Substitutions in a nanobody against a polyhydroxyalkanoic acid system protein

The target was a polyhydroxyalkanoic acid system protein from Sphingomonadales.

Target sequence: MRIAIPHELTREEVRRRMAGSSDQLKDYVPGGMADVETDWPNEDRMRLSVAAMGQEVTGHVDIEDAQVVFNVTLPPALSFFGPMIEKAIHKGGTKMLDHRSGRVAED

Starting nanobody, numbered sequentially along the chain: EVQLVESGGGLVQPGRSLTLSCAASGSISSTDPFGWYRQAPGKQRELVAAIRGGSTYYADSVKGRFTISRDNAKNSIYLQMNSLRPEDTALYYCARHEFTEYIIIYWGQGTQVTVSS

Computed backbone of the complex, before any changes:
Amino acid sequence: MRIAIPHELTREEVRRRMAGSSDQLKDYVPGGMADVETDWPNEDRMRLSVAAMGQEVTGHVDIEDAQVVFNVTLPPALSFFGPMIEKAIHKGGTKMLDHRSGRVAED
Amino acid sequence: EVQLVESGGGLVQPGRSLTLSCAASGSISSTDPFGWYRQAPGKQRELVAAIRGGSTYYADSVKGRFTISRDNAKNSIYLQMNSLRPEDTALYYCARHEFTEYIIIYWGQGTQVTVSS
């Protein structure tokens, strides 16, 4: 599955936010039922793997000038939830990449 | 807080039927996705059936034999299991899926189904 999320940031800023989010993701999966792994094969790609309860979700995230592209491989058992997973990733990514998300309300 | 309590498991002969029930407590939406999973000894937990809104999913191994349903008035999810086979023997879990900007699964404690002659 491919999810493209537009952004108005620099690649460097996107990279910073993604690095912060990946650390939070590892913190959000406590309790031993899920293993979350991320790495950066280069400055424009983050790979991820989430393994829990016999299910493994793998993928990578590519940083482009005007968008971030999530490429996620769902196991067959999770394909039924594919549209909802896609929508969740789009919402989370849009919030993370929001031009104003790193600022407390100045308006 | 949502809690899930499964019931209806037991020992049955091959070819017989069972109905599993999952009672949800707390505040839930009628469109929240629910699933039945099972875990046989020495195997990983697998999705058996799922329901969201009016749509359903069944694993190939149970298609045509199992039916998932939802009673919104009772906050309950059911799994009708017909033509049971020994390979259906497992601990069956009800699960609630949450898809916001986060993806979370809430599990029940499970109910045992044993199919043996």
């Amino acid at each position: 599955m491919r999810i493209a999320i537009p952004h108005e940031l620099t690649r460097e800023e996107v990279r910073r936010r993604m690095a912060g989010s990946s650390d939070q993701l590892k913190d959000y999966v406590p309790g031993g039922m899920a293993d979350v792994e991320t790495d950066w094969p280069n400055e424009d790609r983050m790979r991820l793997s989430v393994a829990a309860m016999g299910q493994e979700v793998t993928g990578h995230v590519d940083i482009e000038d005007a968008q971030v592209v999530f490429n996620v491989t769902l196991p067959p058992a999770l394909s039924f939830f594919g549209p909802m997973i896609e929508k969740a990733i789009h919402k989370g990514g849009t919030k993370m990449l929001d031009h104003r998300s790193g600022r407390v309300a100045e308006d | 807080e949502v809690q899930l309590v499964e019931s209806g498991g037991g020992l049955v002969q091959p070819g017989r039927s069972l109905t599993l029930s999952c009672a949800a407590s707390g505040s839930i939406s009628s469109t929240d996705p629910f699933g039945w999973y099972r875990q046989a000894p020495g195997k990983q937990r697998e999705l058996v059936a799922a329901i969201r809104g009016g749509s359903t999913y069944y694993a190939d191994s149970v298609k045509g034999r199992f039916t998932i349903s939802r009673d919104n008035a009772k906050n309950s999810i059911y799994l009708q299991m017909n033509s049971l086979r020994p390979e259906d023997t497992a601990l069956y879990y009800c699960a609630r899926h949450e898809f916001t900007e986060y993806i979370i699964i809430y599990w029940g404690q499970g109910t045992q189904v044993t199919v043996s002659s």

All structures were computed rather than measured, so every effect on binding is a prediction.

The first candidate changed P to Y at position 33 in CDR1 and R to Q at position 52 in CDR2, and predicted affinity went up. The tyrosine kept proline's contacts with target F81 and M84 and added F80, while the glutamine held F80 but let go of M84. An aromatic ring plausibly suited this hydrophobic patch, though neither substitution was tested alone. Both were carried forward.

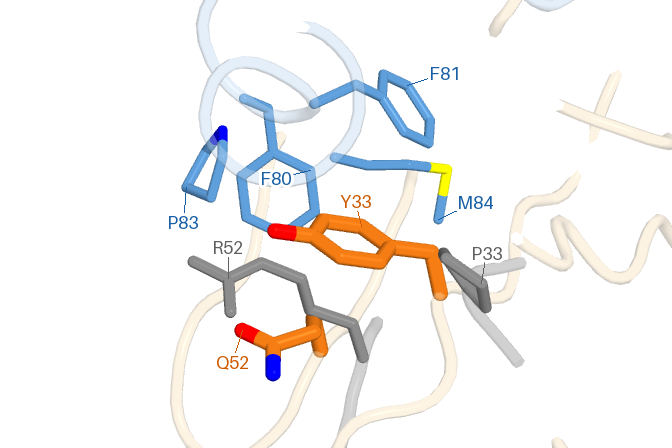
P to Y at position 33 and R to Q at position 52, old side chains gray and new orange, with target F80, F81 and M84 in blue. Dashes in these pictures mark polar contacts in a single prediction; some don't hold up in repeat predictions, and the text doesn't count them.

Computationally, a CDR3 carrying F to E at position 99, E to D at position 101 and Y to S at position 102 improved on the best design so far. Where phenylalanine had only packed, E99 formed a salt bridge with target K91. D101 kept the bridge to target K95 and added a backbone hydrogen bond to Y28. S102 settled against target D27, whose backbone now bonded to that of binder I103. Charge pairing and backbone bonding may both have helped, and all three substitutions were kept.

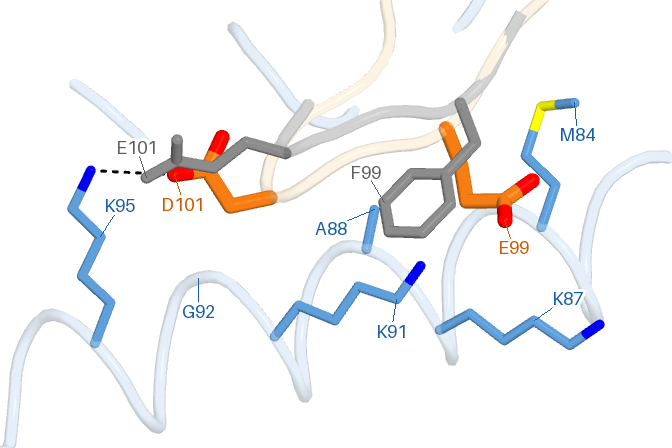
F to E at position 99 and E to D at position 101, with target K87, K91 and K95.

The modelled effect of E to I at position 99 with D to Y at position 101 was roughly neutral, so neither was kept. The salt bridges disappeared, but isoleucine reached target A88 and tyrosine lay against K91 and K95. Packing apparently made up for the lost charge pairs.

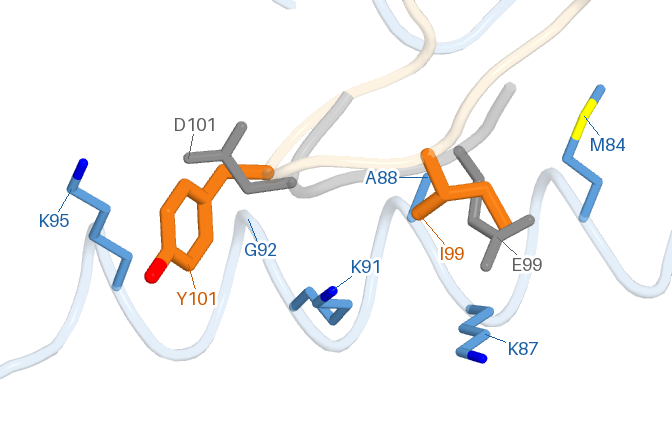
E to I at position 99 and D to Y at position 101, with target A88, K91 and K95.

The verdict on S to G at position 55 with E to I at position 99 was little change in predicted binding. In CDR2, glycine only grazed target F80, where serine had rested, and isoleucine again traded the K91 bridge for contact with A88. The pair was set aside.

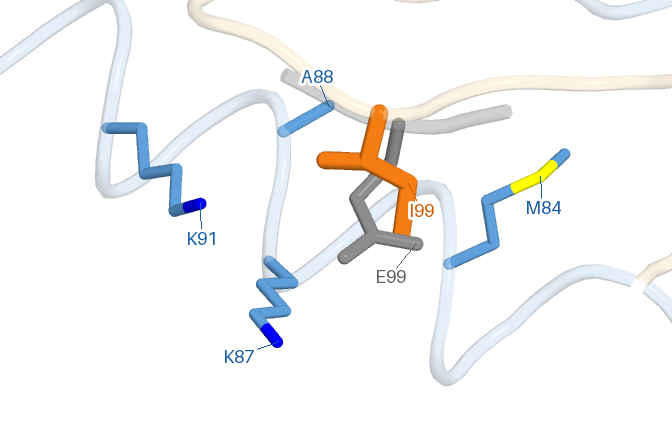
E to I at position 99, with target M84, K87, A88 and K91.

Under S to G at position 55 and S to V at position 102, predicted affinity held steady, and neither was adopted. Valine sat against target D27 as serine had, suggesting that the hydroxyl was dispensable. The contact with target F80 loosened again at no evident cost.

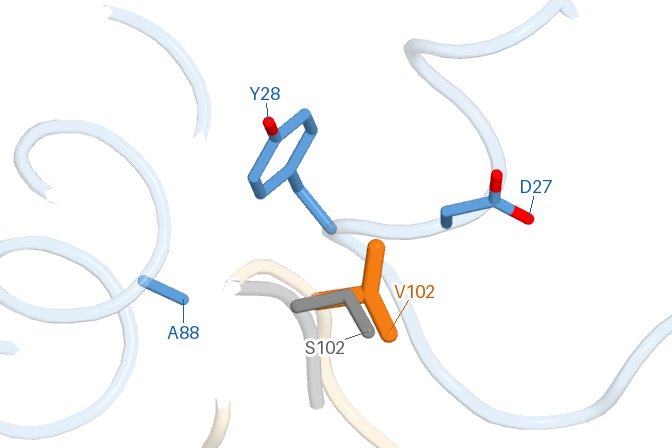
S to V at position 102, with target D27 and Y28.

The candidate with Y to W at position 33 and S to N at position 102 was computed to bind far less well than the best design so far and was dropped. It could not be placed reliably on the target, so no contacts explain the loss. Tryptophan may have been too bulky for the space tyrosine filled beside target F80, F81 and M84.

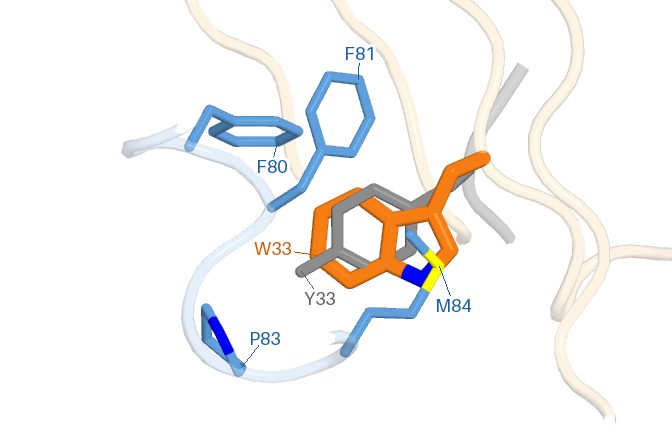
Y to W at position 33, with target F80, F81 and M84.

Combining S to D at position 30, E to I at position 99 and D to Y at position 101 left modelled engagement comparable, and the set was not retained. Position 30, in CDR1, made no lasting target contact as either residue. The others repeated the exchange of salt bridges for packing.

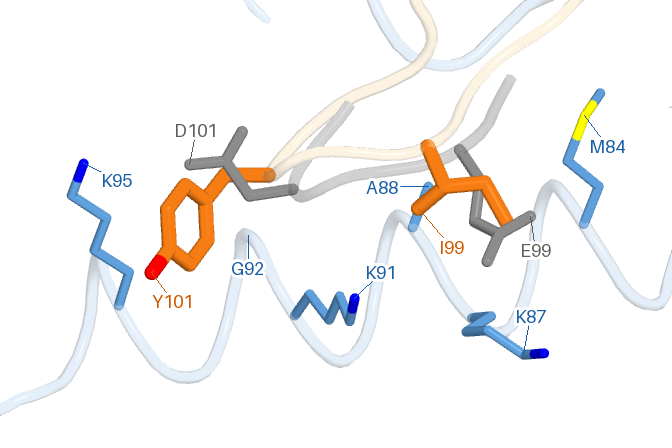
E to I at position 99 and D to Y at position 101, beside target K87, K91 and K95.

For Y to P at position 33 with E to F at position 99, the result was much poorer predicted binding, and both reversions were rejected. Proline lost target F80, and phenylalanine gave up the K91 bridge to lie against F81, M84 and I85. The nanobody shifted, parting its framework Y37 and L47 from target G31 and F81, respectively. The new hydrophobic contacts apparently could not compensate.

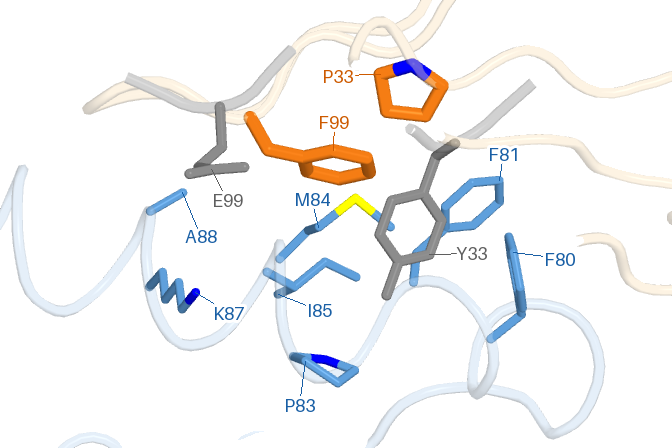
Y to P at position 33 and E to F at position 99, with target F80, F81, M84 and I85.

With Q to H at position 52, E to I at position 99 and D to Y at position 101, expected affinity stayed level. Histidine took over glutamine's contact with target F80, and the CDR3 pair behaved as before. Nothing was carried forward.

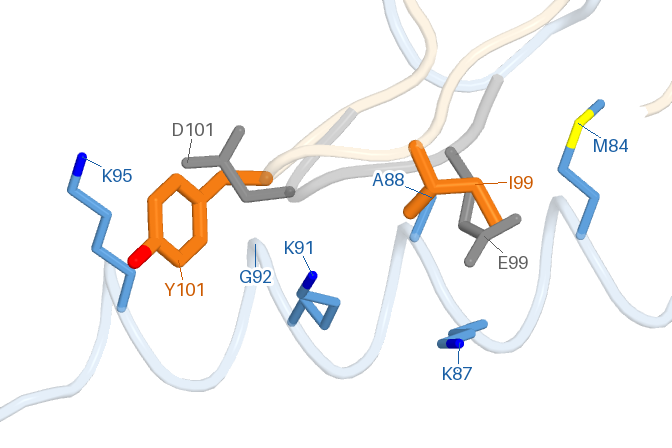
E to I at position 99 and D to Y at position 101, near target M84, A88, K91 and K95.

In the calculations, T to G at position 100 with S to Y at position 102 bound less well than the best design so far and was discarded. Tyrosine added target Y28 to its D27 contact, but glycine lost threonine's glancing contacts with K87 and A88, and binder D101 came away from target K91. Glycine may have made CDR3 too flexible, though the tyrosine could share the blame.

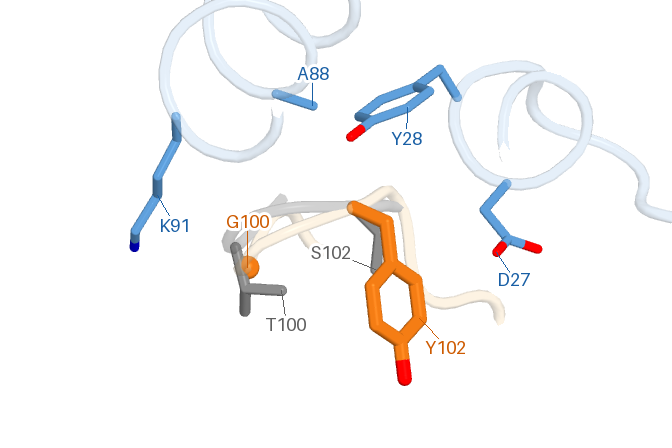
T to G at position 100 and S to Y at position 102, with target D27, Y28 and K91.

The effect of S to I at position 55 with Y to L at position 57 was a large drop in predicted engagement, and neither was kept. No trustworthy bound arrangement emerged. Binder Y57, in CDR2, had covered target P76, A77 and F80, a surface leucine perhaps could not span.

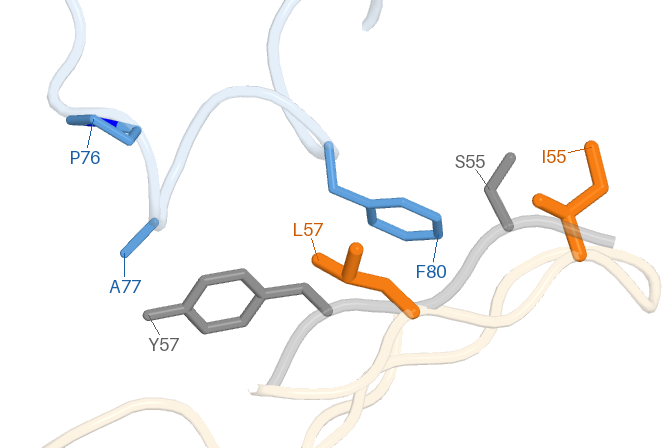
S to I at position 55 and Y to L at position 57, with target P76, A77 and F80.

The bottom line on A to L at position 50 with S to H at position 55 was much weaker computed binding, which ruled the pair out. Leucine still met target F80 and F81, and histidine F80, but binder L47 lost F81. That hardly explains so large a fall, although larger CDR2 side chains may have crowded the rings.

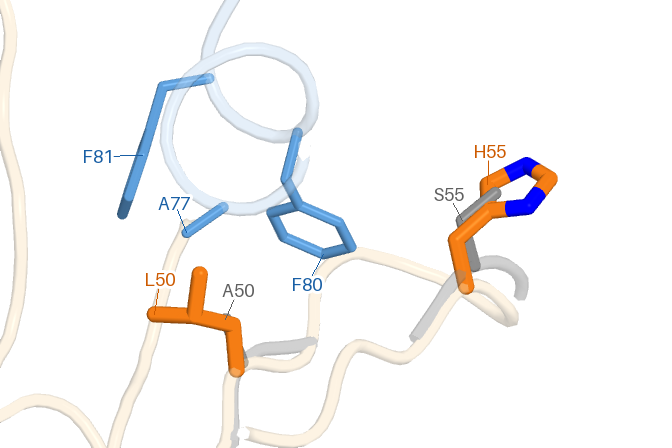
A to L at position 50 and S to H at position 55, with target F80 and F81.

Under Y to V at position 33 and Q to R at position 52, predicted affinity was about the same, and the best design so far stood. Valine reached the same target residues as tyrosine, arginine hydrogen-bonded to the backbone of target F80, and binder A50 lost F81. At least alongside arginine, position 33 did not seem to need a ring.

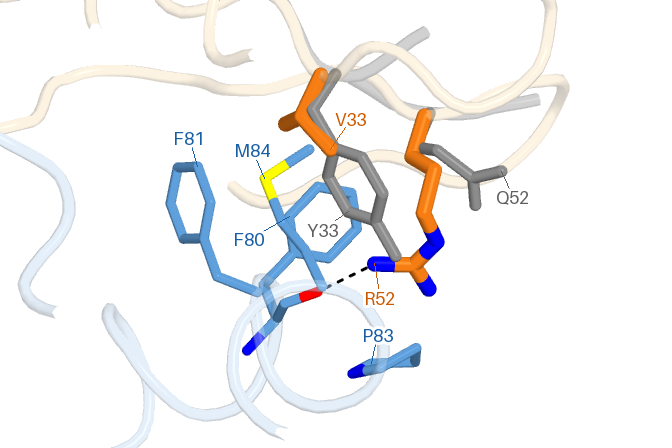
Y to V at position 33 and Q to R at position 52, with target F80, F81 and M84.

Computationally, the binder carrying Y to A at position 57 and E to Y at position 99 fared far worse and was dropped. Its placement was too uncertain to interpret. It lacked both the ring that had covered target P76, A77 and F80 and the charge paired with K91, though that charge had been expendable with isoleucine.

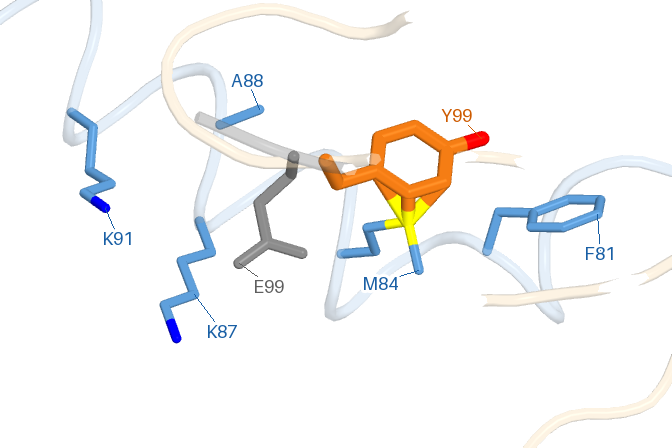
E to Y at position 99, with target M84, K87 and K91.

Together, Y to I at position 33, Y to M at position 57 and E to D at position 99 sharply reduced modelled engagement and were rejected. Again there was no dependable complex to inspect. Losing binder Y57 was a recurring suspect, but its share could not be separated.

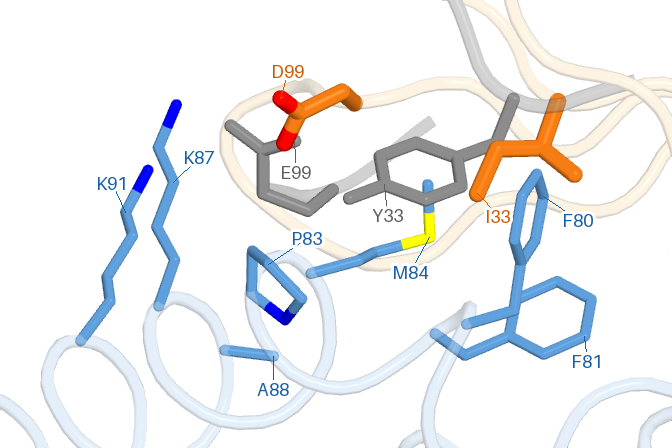
Y to I at position 33 and E to D at position 99, with target F80, F81, M84 and K91.

The outcome of Y to R at both positions 33 and 57 was far poorer predicted binding, so the tyrosines stayed. The model found no convincing placement. Flexible, charged side chains were presumably a poor match for the nonpolar surface around target F80.

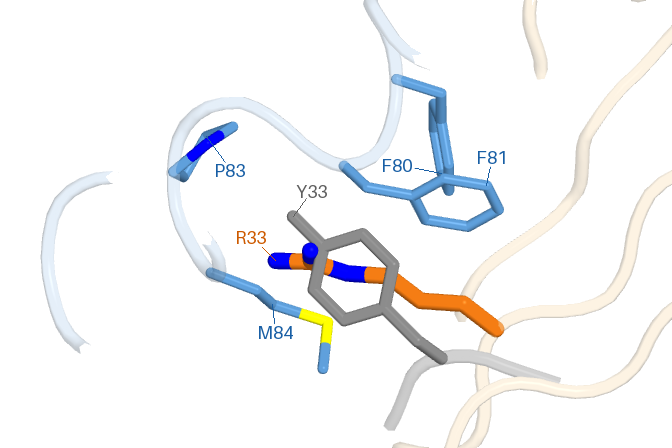
Y to R at position 33, with target F80, F81 and M84.

Under D to Y at position 101 and I to V at position 105, predicted affinity rose, and both were kept. Tyrosine gave up the salt bridge, retained the backbone bond to target Y28 and lay along K91, G92 and K95. The smaller valine, also in CDR3, kept target P30 but released G31. Earlier candidates with Y101 had all lacked E99 and only drawn level, so the tyrosine may pay off when the K91 bridge survives. The valine could equally have contributed.

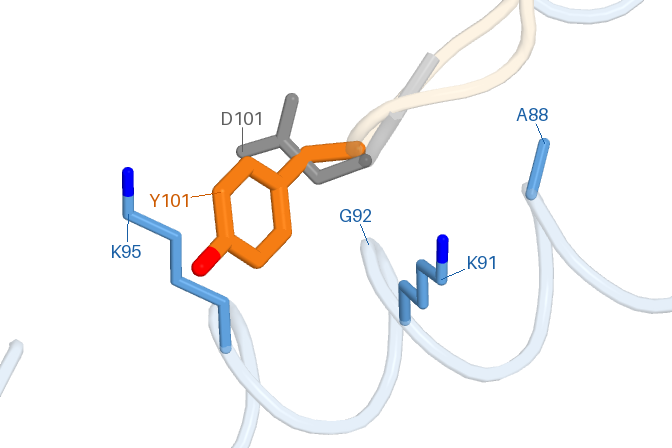
D to Y at position 101, with target K91, G92 and K95.

That candidate was the best overall, differing from the start by Y33, Q52, E99, Y101, S102 and V105. It was predicted to bind far better than the starting nanobody, with moderate confidence in the modelled interface.

Final sequence: EVQLVESGGGLVQPGRSLTLSCAASGSISSTDYFGWYRQAPGKQRELVAAIQGGSTYYADSVKGRFTISRDNAKNSIYLQMNSLRPEDTALYYCARHEETYSIIVYWGQGTQVTVSS

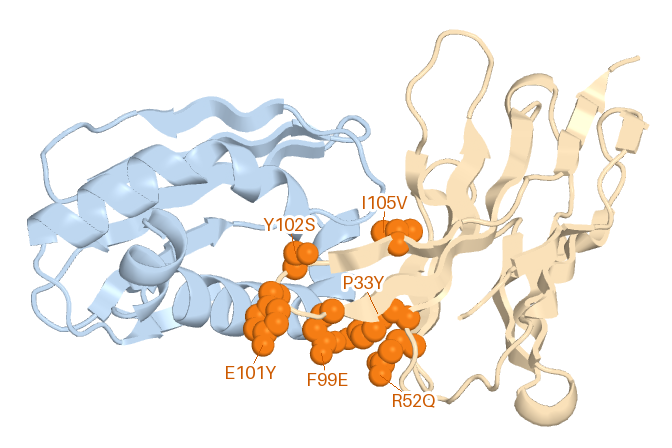
The whole final complex, target pale blue and binder pale orange, with side chains that differ from the start as orange spheres.

The predictions favored a binder that enclosed target F80, F81 and M84, using tyrosine at position 33 (or valine alongside R52), tyrosine at 57 and small residues at 50 and 55, supported by binder L47 and H97. In CDR3 they favored glutamate at 99 paired with target K91, tyrosine at 101 along the lysine side chains, a small residue at 102, and backbone hydrogen bonds from 101 and 103 to target Y28 and D27.

They disfavored replacing binder Y57, since every candidate that did so fell steeply. Tryptophan or arginine at 33, proline at 33 with phenylalanine at 99, added bulk at 50 and 55, and glycine at 100 with tyrosine at 102 also looked best avoided, though each warning came from substitutions made in combination.